Mutational Analysis of a Minibinder Against Ribosomal Protein uL18

The target was large ribosomal subunit protein uL18 from Caldivirga maquilingensis.

Target sequence: MASSGRYKVKFRRRREGKTDYYKRRIMVISGKPRLVVRFSNRYVLAQVIVSAPQGDFTVAEASSRELVKKFGWLGGTGNTPAAYLVGLLIGYRALSKGIKLAVLDVGLHRVTKGGRLFAVVKGAVDAGLEVPHDEEVQPSEDRLNGEHIAQYAADLKQSNPELYKIRFSKYLARGLEPENISKHIEEVKSKIMEKYAKSEAKAEDSQ

Starting binder sequence: QIRTLDFDTEGMSLEEARAKFDEIEAKLKEKIKEGDFSESVMLFFMMMTLMTAVENRDPELIEYINRKFDVLLAEYAKRREEAARAQ

This is the structural model for those sequences.
């Protein structure tokens, strides 16, 4: 096939339309953007990192600390709901920087099915960022939306109010009744979406 | 050392976006010419961020920026190749 397949490739690319702009734009970096997640005992940090010819740089960043400071998060900062919300935030921020796909970078850490790492991935995917992964590794919905916490708290409050106050003392000190955690997660999720996804809704109004 | 892109278009007017684009384009041309490819990549991402901010607000502006982006990317690729051959 010595005839110019390059010319045929160019015709095919034109037929595919606007998707070619992203592929050309992203050629400015080496390889694909990487979603890197760091966990400490108390916090979640997500970064989208790109490789330039002379070094890496972080294009977007999100942390569970800023969920507290900027979005009014009252839950635990190192748990599965917090990881999901960090994922949502990093997904929207990556998209706002023109990144549509990031490859999960697990490094040397062991990966646990249903763990916090895949809560971050689920949040990023829900924001619209493409992150290749096996959906079977995602946490269950009741862990992502906090329903397992809310149900346990409601049951304990009714059956053993003194133990409820002990077990949920940190939640209560922050002004959050733990039986309402699922509602609180939705409130914080809505605040994140209002800041970022609202721009996409306005696109349909043709401005 | 990993640098962080510190560029946010939230609340930016179309006029501010056009002015910022002109500034970024001028810097990007300079950095490509100098062979500062890491700064060039960062400036390309600032331009991509501007594109995202305006793509649903001003079709003529986004089309103009797209054309300029393609020209700059071609210049970047050419300059990269020249730098590699100078080794």
């Amino acid at each position: 096939m010595a005839s110019s397949g390059r010319y045929k490739v160019k015709f095919r690319r034109r037929r595919e339309g606007k998707t070619d702009y992203y592929k050309r734009r992203i050629m400015v970096i080496s390889g694909k953007p990487r979603l890197v997640v760091r966990f400490s005992n108390r916090y979640v940090l997500a970064q989208v990192i790109v490789s330039a010819p002379q070094g890496d740089f972080t294009v977007a960043e999100a942390s569970s600390r800023e969920l507290v400071k900027k979005f009014g998060w009252l839950g635990g900062t190192g748990n599965t709901p917090a990881a999901y919300l960090v994922g949502l935030l990093i997904g929207y921020r990556a998209l706002s920087k023109g990144i549509k796909l990031a490859v999960l970078d697990v490094g040397l850490h062991r990966v646990t099915k249903g763990g916090r790492l895949f809560a971050v991935v689920k949040g990023a995917v829900d924001a619209g960022l493409e992150v290749p992964h096996d959906e079977e590794v995602q946490p269950s919905e009741d862990r992502l939306n906090g329903e397992h916490i809310a149900q346990y708290a409601a049951d304990l409050k009714q059956s053993n109010p003194e133990l409820y106050k002990i077990r949920f003392s940190k939640y209560l000190a922050r002004g959050l009744e733990p039986e309402n955690i699922s509602k609180h997660i939705e409130e914080v999720k809505s605040k994140i979406m209002e800041k970022y996804a609202k721009s996409e809704a306005k696109a349909e109004d043709s401005q | 050392q990993i640098r962080t892109l510190d560029f946010d278009t939230e609340g930016m007017s179309l006029e501010e976006a056009r002015a910022k684009f002109d500034e970024i384009e001028a810097k990007l041309k300079e950095k490509i010419k100098e062979g500062d490819f890491s700064e060039s990549v960062m400036l390309f991402f600032m331009m991509m961020t501007l594109m995202t901010a305006v793509e649903n607000r001003d079709p003529e502006l986004i089309e103009y920026i797209n054309r300029k982006f393609d020209v700059l990317l071609a210049e970047y690729a050419k300059r990269r190749e020249e730098a590699a051959r100078a080794q």

All structures and binding changes described here were computational predictions, not measurements.

The first variant carried T49A, in the binder's second helix, where the threonine had rested against target K97. In terms of predicted binding, T49A was neither a gain nor a loss, and the starting design remained the incumbent. Alanine still reached K97, suggesting that this contact did not need the threonine hydroxyl.

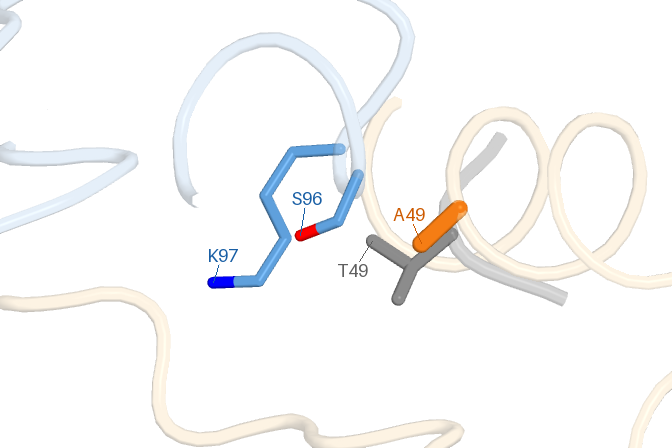
Binder mutation T49A beside target S96 and K97, with the old side chain in gray, the new one in orange and target residues in blue. In every panel, a dashed line is a polar contact in that particular model; only those that persist from model to model count as bonds in the text.

M51L replaced a second-helix methionine that had lain against target R25. Predicted binding improved, and this variant became the incumbent. The leucine only grazed R25, while binder L73 gained contact with that arginine. A shorter, less flexible side chain may have let the neighboring helix settle against the target.

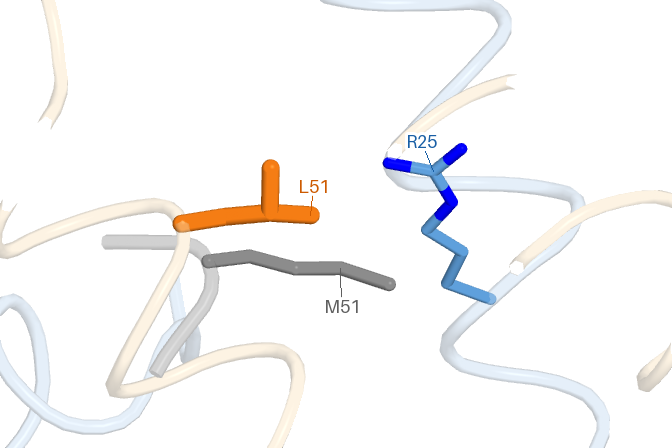
Binder mutation M51L beside target R25.

F69A removed a third-helix aromatic ring that had also leaned on target R25. Predicted affinity was severely compromised, and the mutation was discarded. Alanine scarcely reached the arginine, and the salt bridge from binder E10 to target K195 disappeared. The ring probably offered the long arginine side chain a broad surface that a methyl group could not replace.

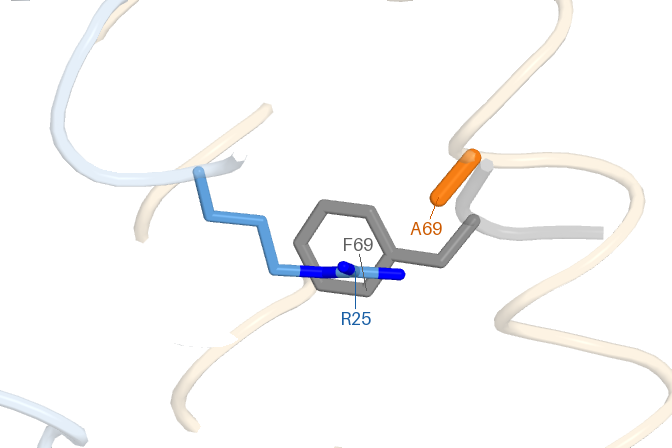
Binder mutation F69A beside target R25.

Another variant combined M48N in the second helix with D70Y and Y76I in the third. Binder M48 had contacted target R25, D70 had formed a salt bridge with target R24, and Y76 had touched target V28 and hydrogen-bonded to its backbone. The computed result was a large regression from the incumbent. The binder could not be placed reliably, so its new contacts were unknown. Losing nonpolar packing, a charge pair and a hydrogen bond together was a plausible cause, but no single mutation could be blamed.

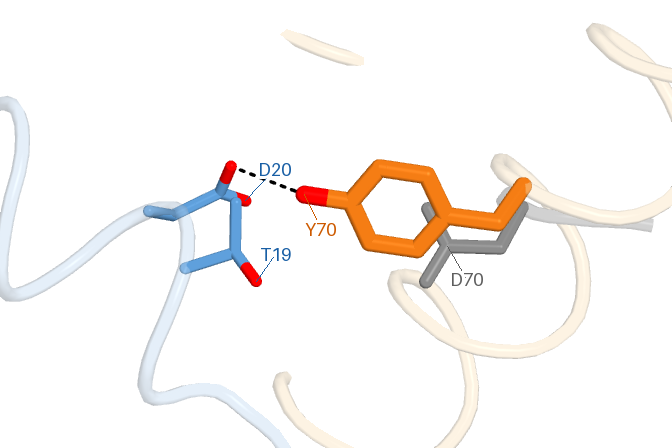
Binder mutation D70Y near target T19 and D20, with the old binder superimposed on the new pose.

E30A and T52V altered a first-helix glutamate with no lasting target contact and a second-helix threonine that had touched target S96. The variant was predicted to bind about as strongly as the incumbent and was not retained. In a shifted pose, binder V52 kept the S96 contact, packed against target Y21 and hydrogen-bonded to it through the valine backbone. Binder N66 and F69 lost their hold on target R25, which may have offset those gains.

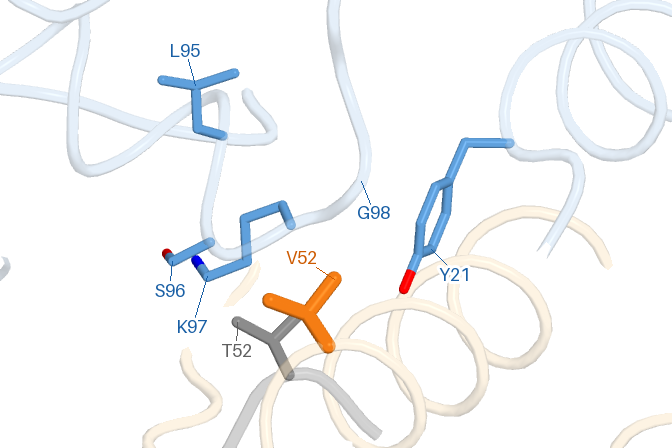
Binder mutation T52V among target Y21, L95, S96, K97 and G98.

N56D introduced a negative charge in the loop after the second helix, where asparagine had brushed target A201 and A203. For modelled binding, it was neither an advance nor a setback, and the incumbent stood. The aspartate made only glancing contacts, including with target R6 and K198. Binder E55 gained a salt bridge to target R6 while binder S38 lost its hydrogen bond to target Q54, possibly an even exchange.

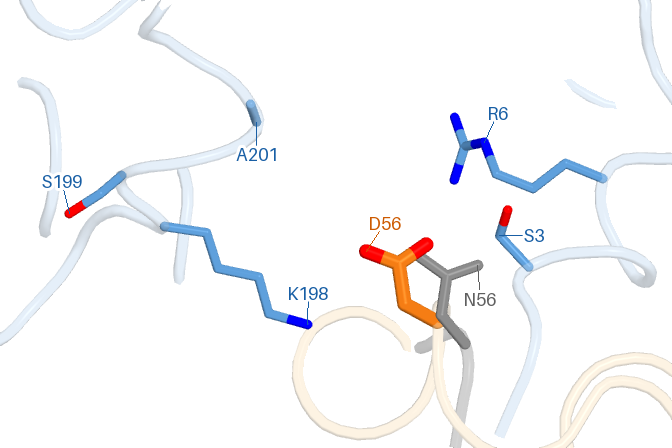
Binder mutation N56D near target S3, R6, K198, S199 and A201.

E30A was then combined with N56T and, in the third helix, I65F. Of the original residues, only N56 had touched the target with any consistency, and then lightly, at A201 and A203. Predicted binding was greatly impaired, and the variant was rejected. No dependable pose emerged, and the earlier contacts did not explain the loss.

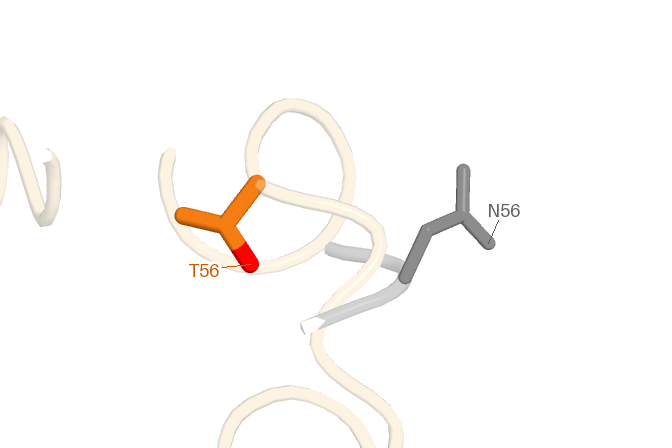
Binder mutation N56T, with the old binder superimposed on the new pose and no target residue near enough to draw.

T52V, N56T and Y76F changed binder residues that had respectively touched target S96, grazed target A201 and A203, and both packed against and hydrogen-bonded to target V28. Expected affinity was compromised, so the incumbent was kept. Binder V52 still met S96, and T56 lay against target K202 and A203. Binder F76 stayed on V28 but lacked the hydroxyl to bond to its backbone, and L73 parted from target R24 and R25. These third-helix losses may have outweighed the new loop contacts, although the mutations were not separated.

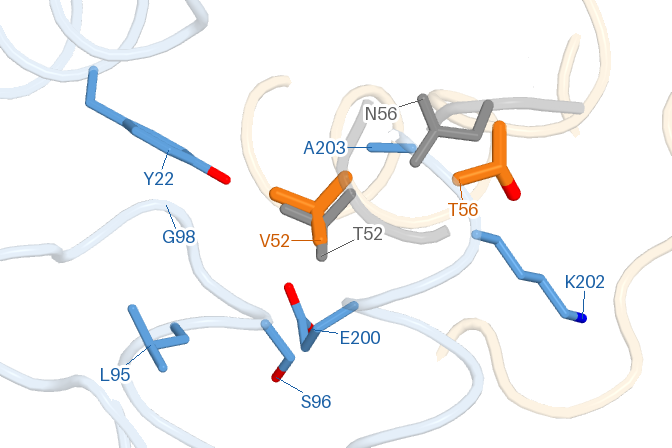
Binder mutations T52V and N56T with nearby target residues, including Y22, S96, K202 and A203.

The next variant carried S13T, F45V and A77V. Binder F45, in the second helix, had sat in a hydrophobic patch formed by target I26, I29, V50, F57, V59 and I99, whereas loop residue S13 and third-helix A77 had no persistent contacts. The prediction was a slight improvement on the incumbent, and all three mutations were carried forward with M51L. Binder V45 retained only target V59, V77 grazed target V28, and T13 stayed clear. Binder R3 gained a backbone hydrogen bond with target D56. Less bulk at position 45 may have let the binder's N-terminal segment pair better with the target strand, though no mutation could be credited alone.

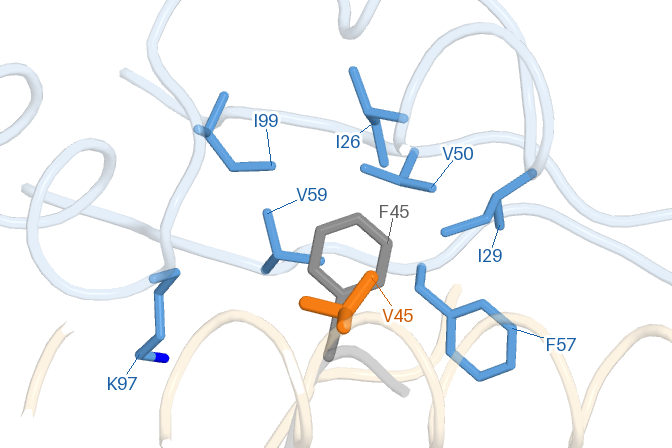
Binder mutation F45V among target I26, I29, V50, F57, V59, K97 and I99.

D36T changed an aspartate in the loop before the second helix that had made no stable target contact. The variant was predicted to bind far less strongly than the incumbent and was dropped. Its pose was too uncertain for contacts to offer an explanation. Aspartate often stabilizes the start of a helix, so the mutation may have disturbed the binder's own structure.

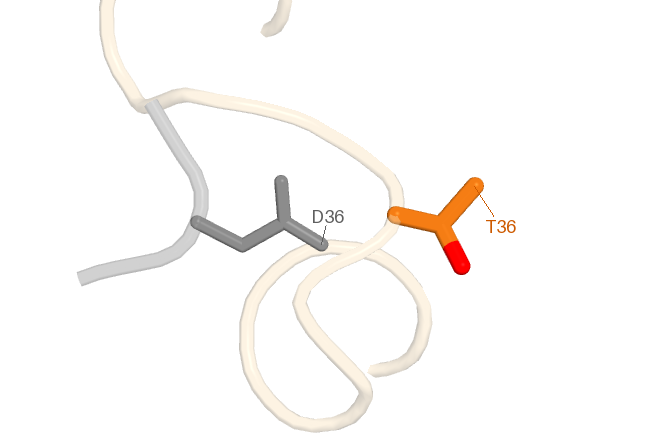
Binder mutation D36T, with the old binder overlaid on the new pose and no target residue within drawing range.

V41I and L73I altered a second-helix residue that had contacted target I29 and A52 and a third-helix residue that had contacted target R25, V28 and I29. In terms of predicted binding, the pair brought neither gain nor loss, and it was not adopted. Binder I41 additionally reached target S30 and F57, while I73 gave up V28. Both sites appeared to tolerate a similar aliphatic side chain, although opposing effects could have cancelled.

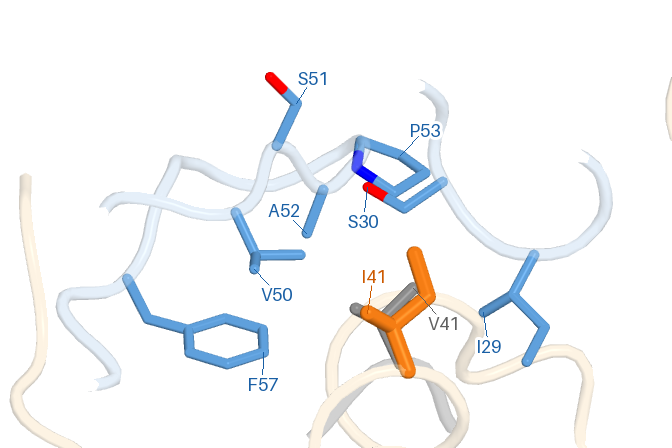
Binder mutation V41I with surrounding target residues, including I29, S30, A52 and F57.

S38Q and V45M lengthened two second-helix side chains. Binder S38 had hydrogen-bonded to target Q54 and touched target F57, and V45 had rested on target V59. Computed binding was preserved, leaving the incumbent in place. The pose shifted, with binder Q38 hydrogen-bonding along target P53 to D56 and M45 reaching target F57, V59 and I99. Binder R3 lost its backbone bond to D56, so the broader contacts may have come at the expense of strand pairing.

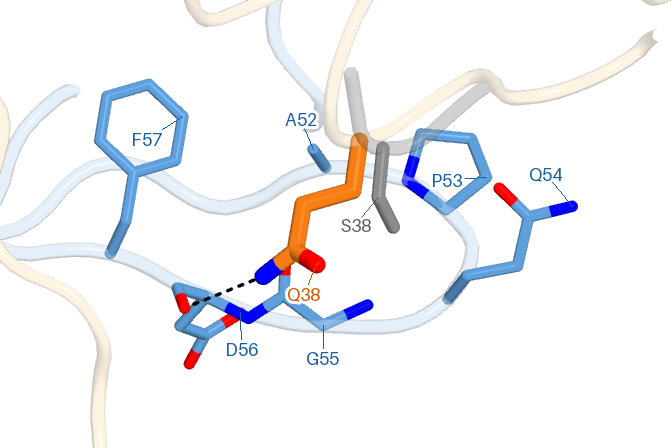
Binder mutation S38Q alongside target A52 through F57.

T52V was next paired with its second-helix neighbor A53H. In the incumbent, binder T52 had touched target S96 and hydrogen-bonded to the backbone of target G98, while A53 had no regular partner. Predicted affinity improved, and the variant became the incumbent. Binder V52 kept the S96 contact and engaged target Y22 through packing and a hydrogen bond from the valine backbone, whereas H53 made no lasting contact. A nonpolar valine plausibly suited the tyrosine ring. However, earlier variants containing T52V had brought no gain, so the benefit may have depended on H53 or on the mutations adopted since.

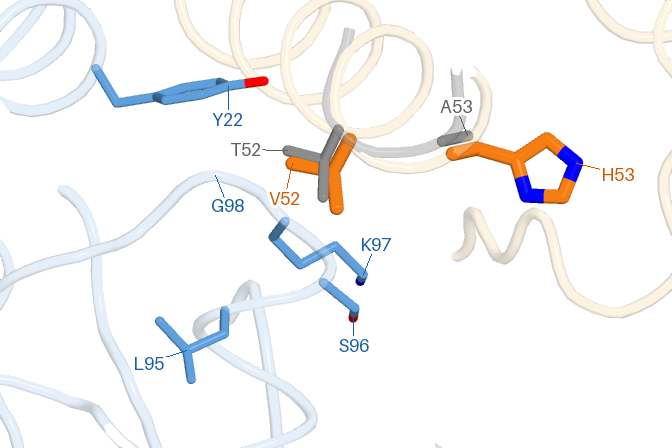
Binder mutations T52V and A53H near target Y22, L95, S96, K97 and G98.

G11Y placed a large ring in the loop before the first helix, where glycine had made no sustained target contact. The modelled outcome was a regression from the incumbent, and the mutation was set aside. The tyrosine reached target K202, but binder M48 lost its packing against target Y22, V52 its hydrogen bond to that residue, and D70 its bond to target Y21. Replacing the flexible glycine may have altered how the helices were seated.

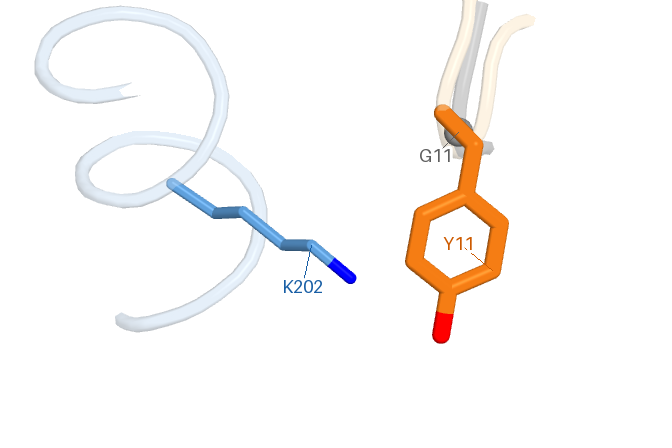
Binder mutation G11Y beside target K202.

T13S and K29I restored a loop serine and replaced a first-helix lysine, at positions with no consistent target contact. The variant was expected to bind less strongly than the incumbent and was not kept. Neither new residue engaged the target, yet binder F7 and V52 lost hydrogen bonds to target K97 and Y22, respectively, and binder E55 lost its salt bridge to target K18. The effect was presumably indirect.

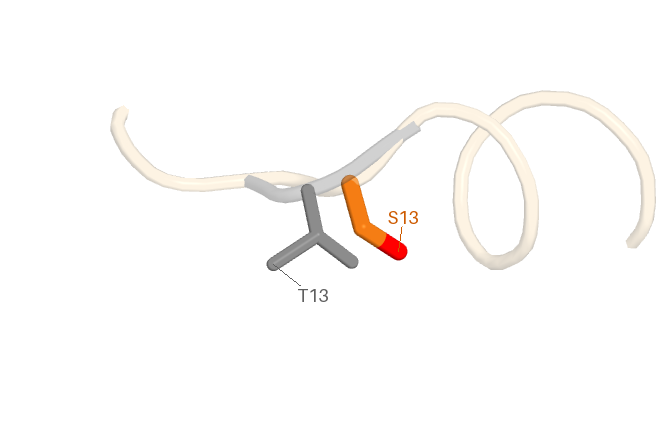
Binder mutation T13S, with no target residue close enough to be shown.

The best design overall therefore carried S13T, F45V, M51L, T52V, A53H and A77V. It was predicted to bind far better than the starting design, and its interface was modelled with confidence.

Final binder sequence: QIRTLDFDTEGMTLEEARAKFDEIEAKLKEKIKEGDFSESVMLFVMMMTLLVHVENRDPELIEYINRKFDVLLAEYVKRREEAARAQ

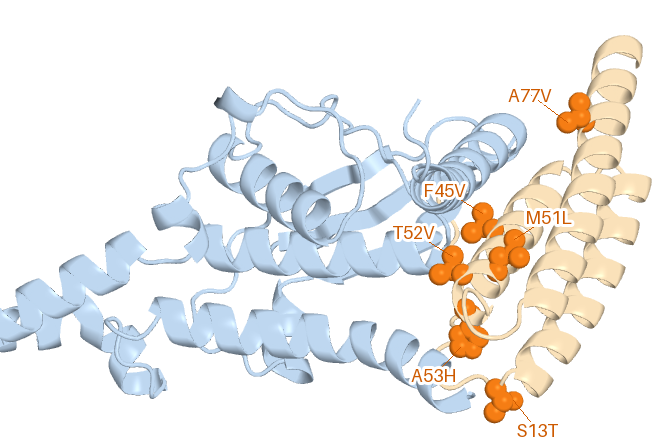
The final complex, with the target in pale blue, the binder in pale orange and side chains that differ from the start as orange spheres.

Taken together, the predictions favored a binder whose N-terminal backbone, at R3 and L5, paired with the target strand at D56 and T58, and whose second helix presented a nonpolar face. Binder V41, M42, F44 and V45 covered target I29, A52, F57 and V59, with no need for an aromatic ring at position 45, while binder M48, L51 and V52 gathered around target Y22. On the third helix, the predictions favored a large ring at position 69 against target R25, an aliphatic residue at 73 and, less certainly, an acid at 70 and a hydrogen-bonding tyrosine at 76. Binder E10 and E55 added salt bridges to target K195 and K18. The predictions argued against truncating binder F69, replacing M48, D70 and Y76 together, or assuming that loop residues such as G11 and D36 were free to change because they lay off the interface.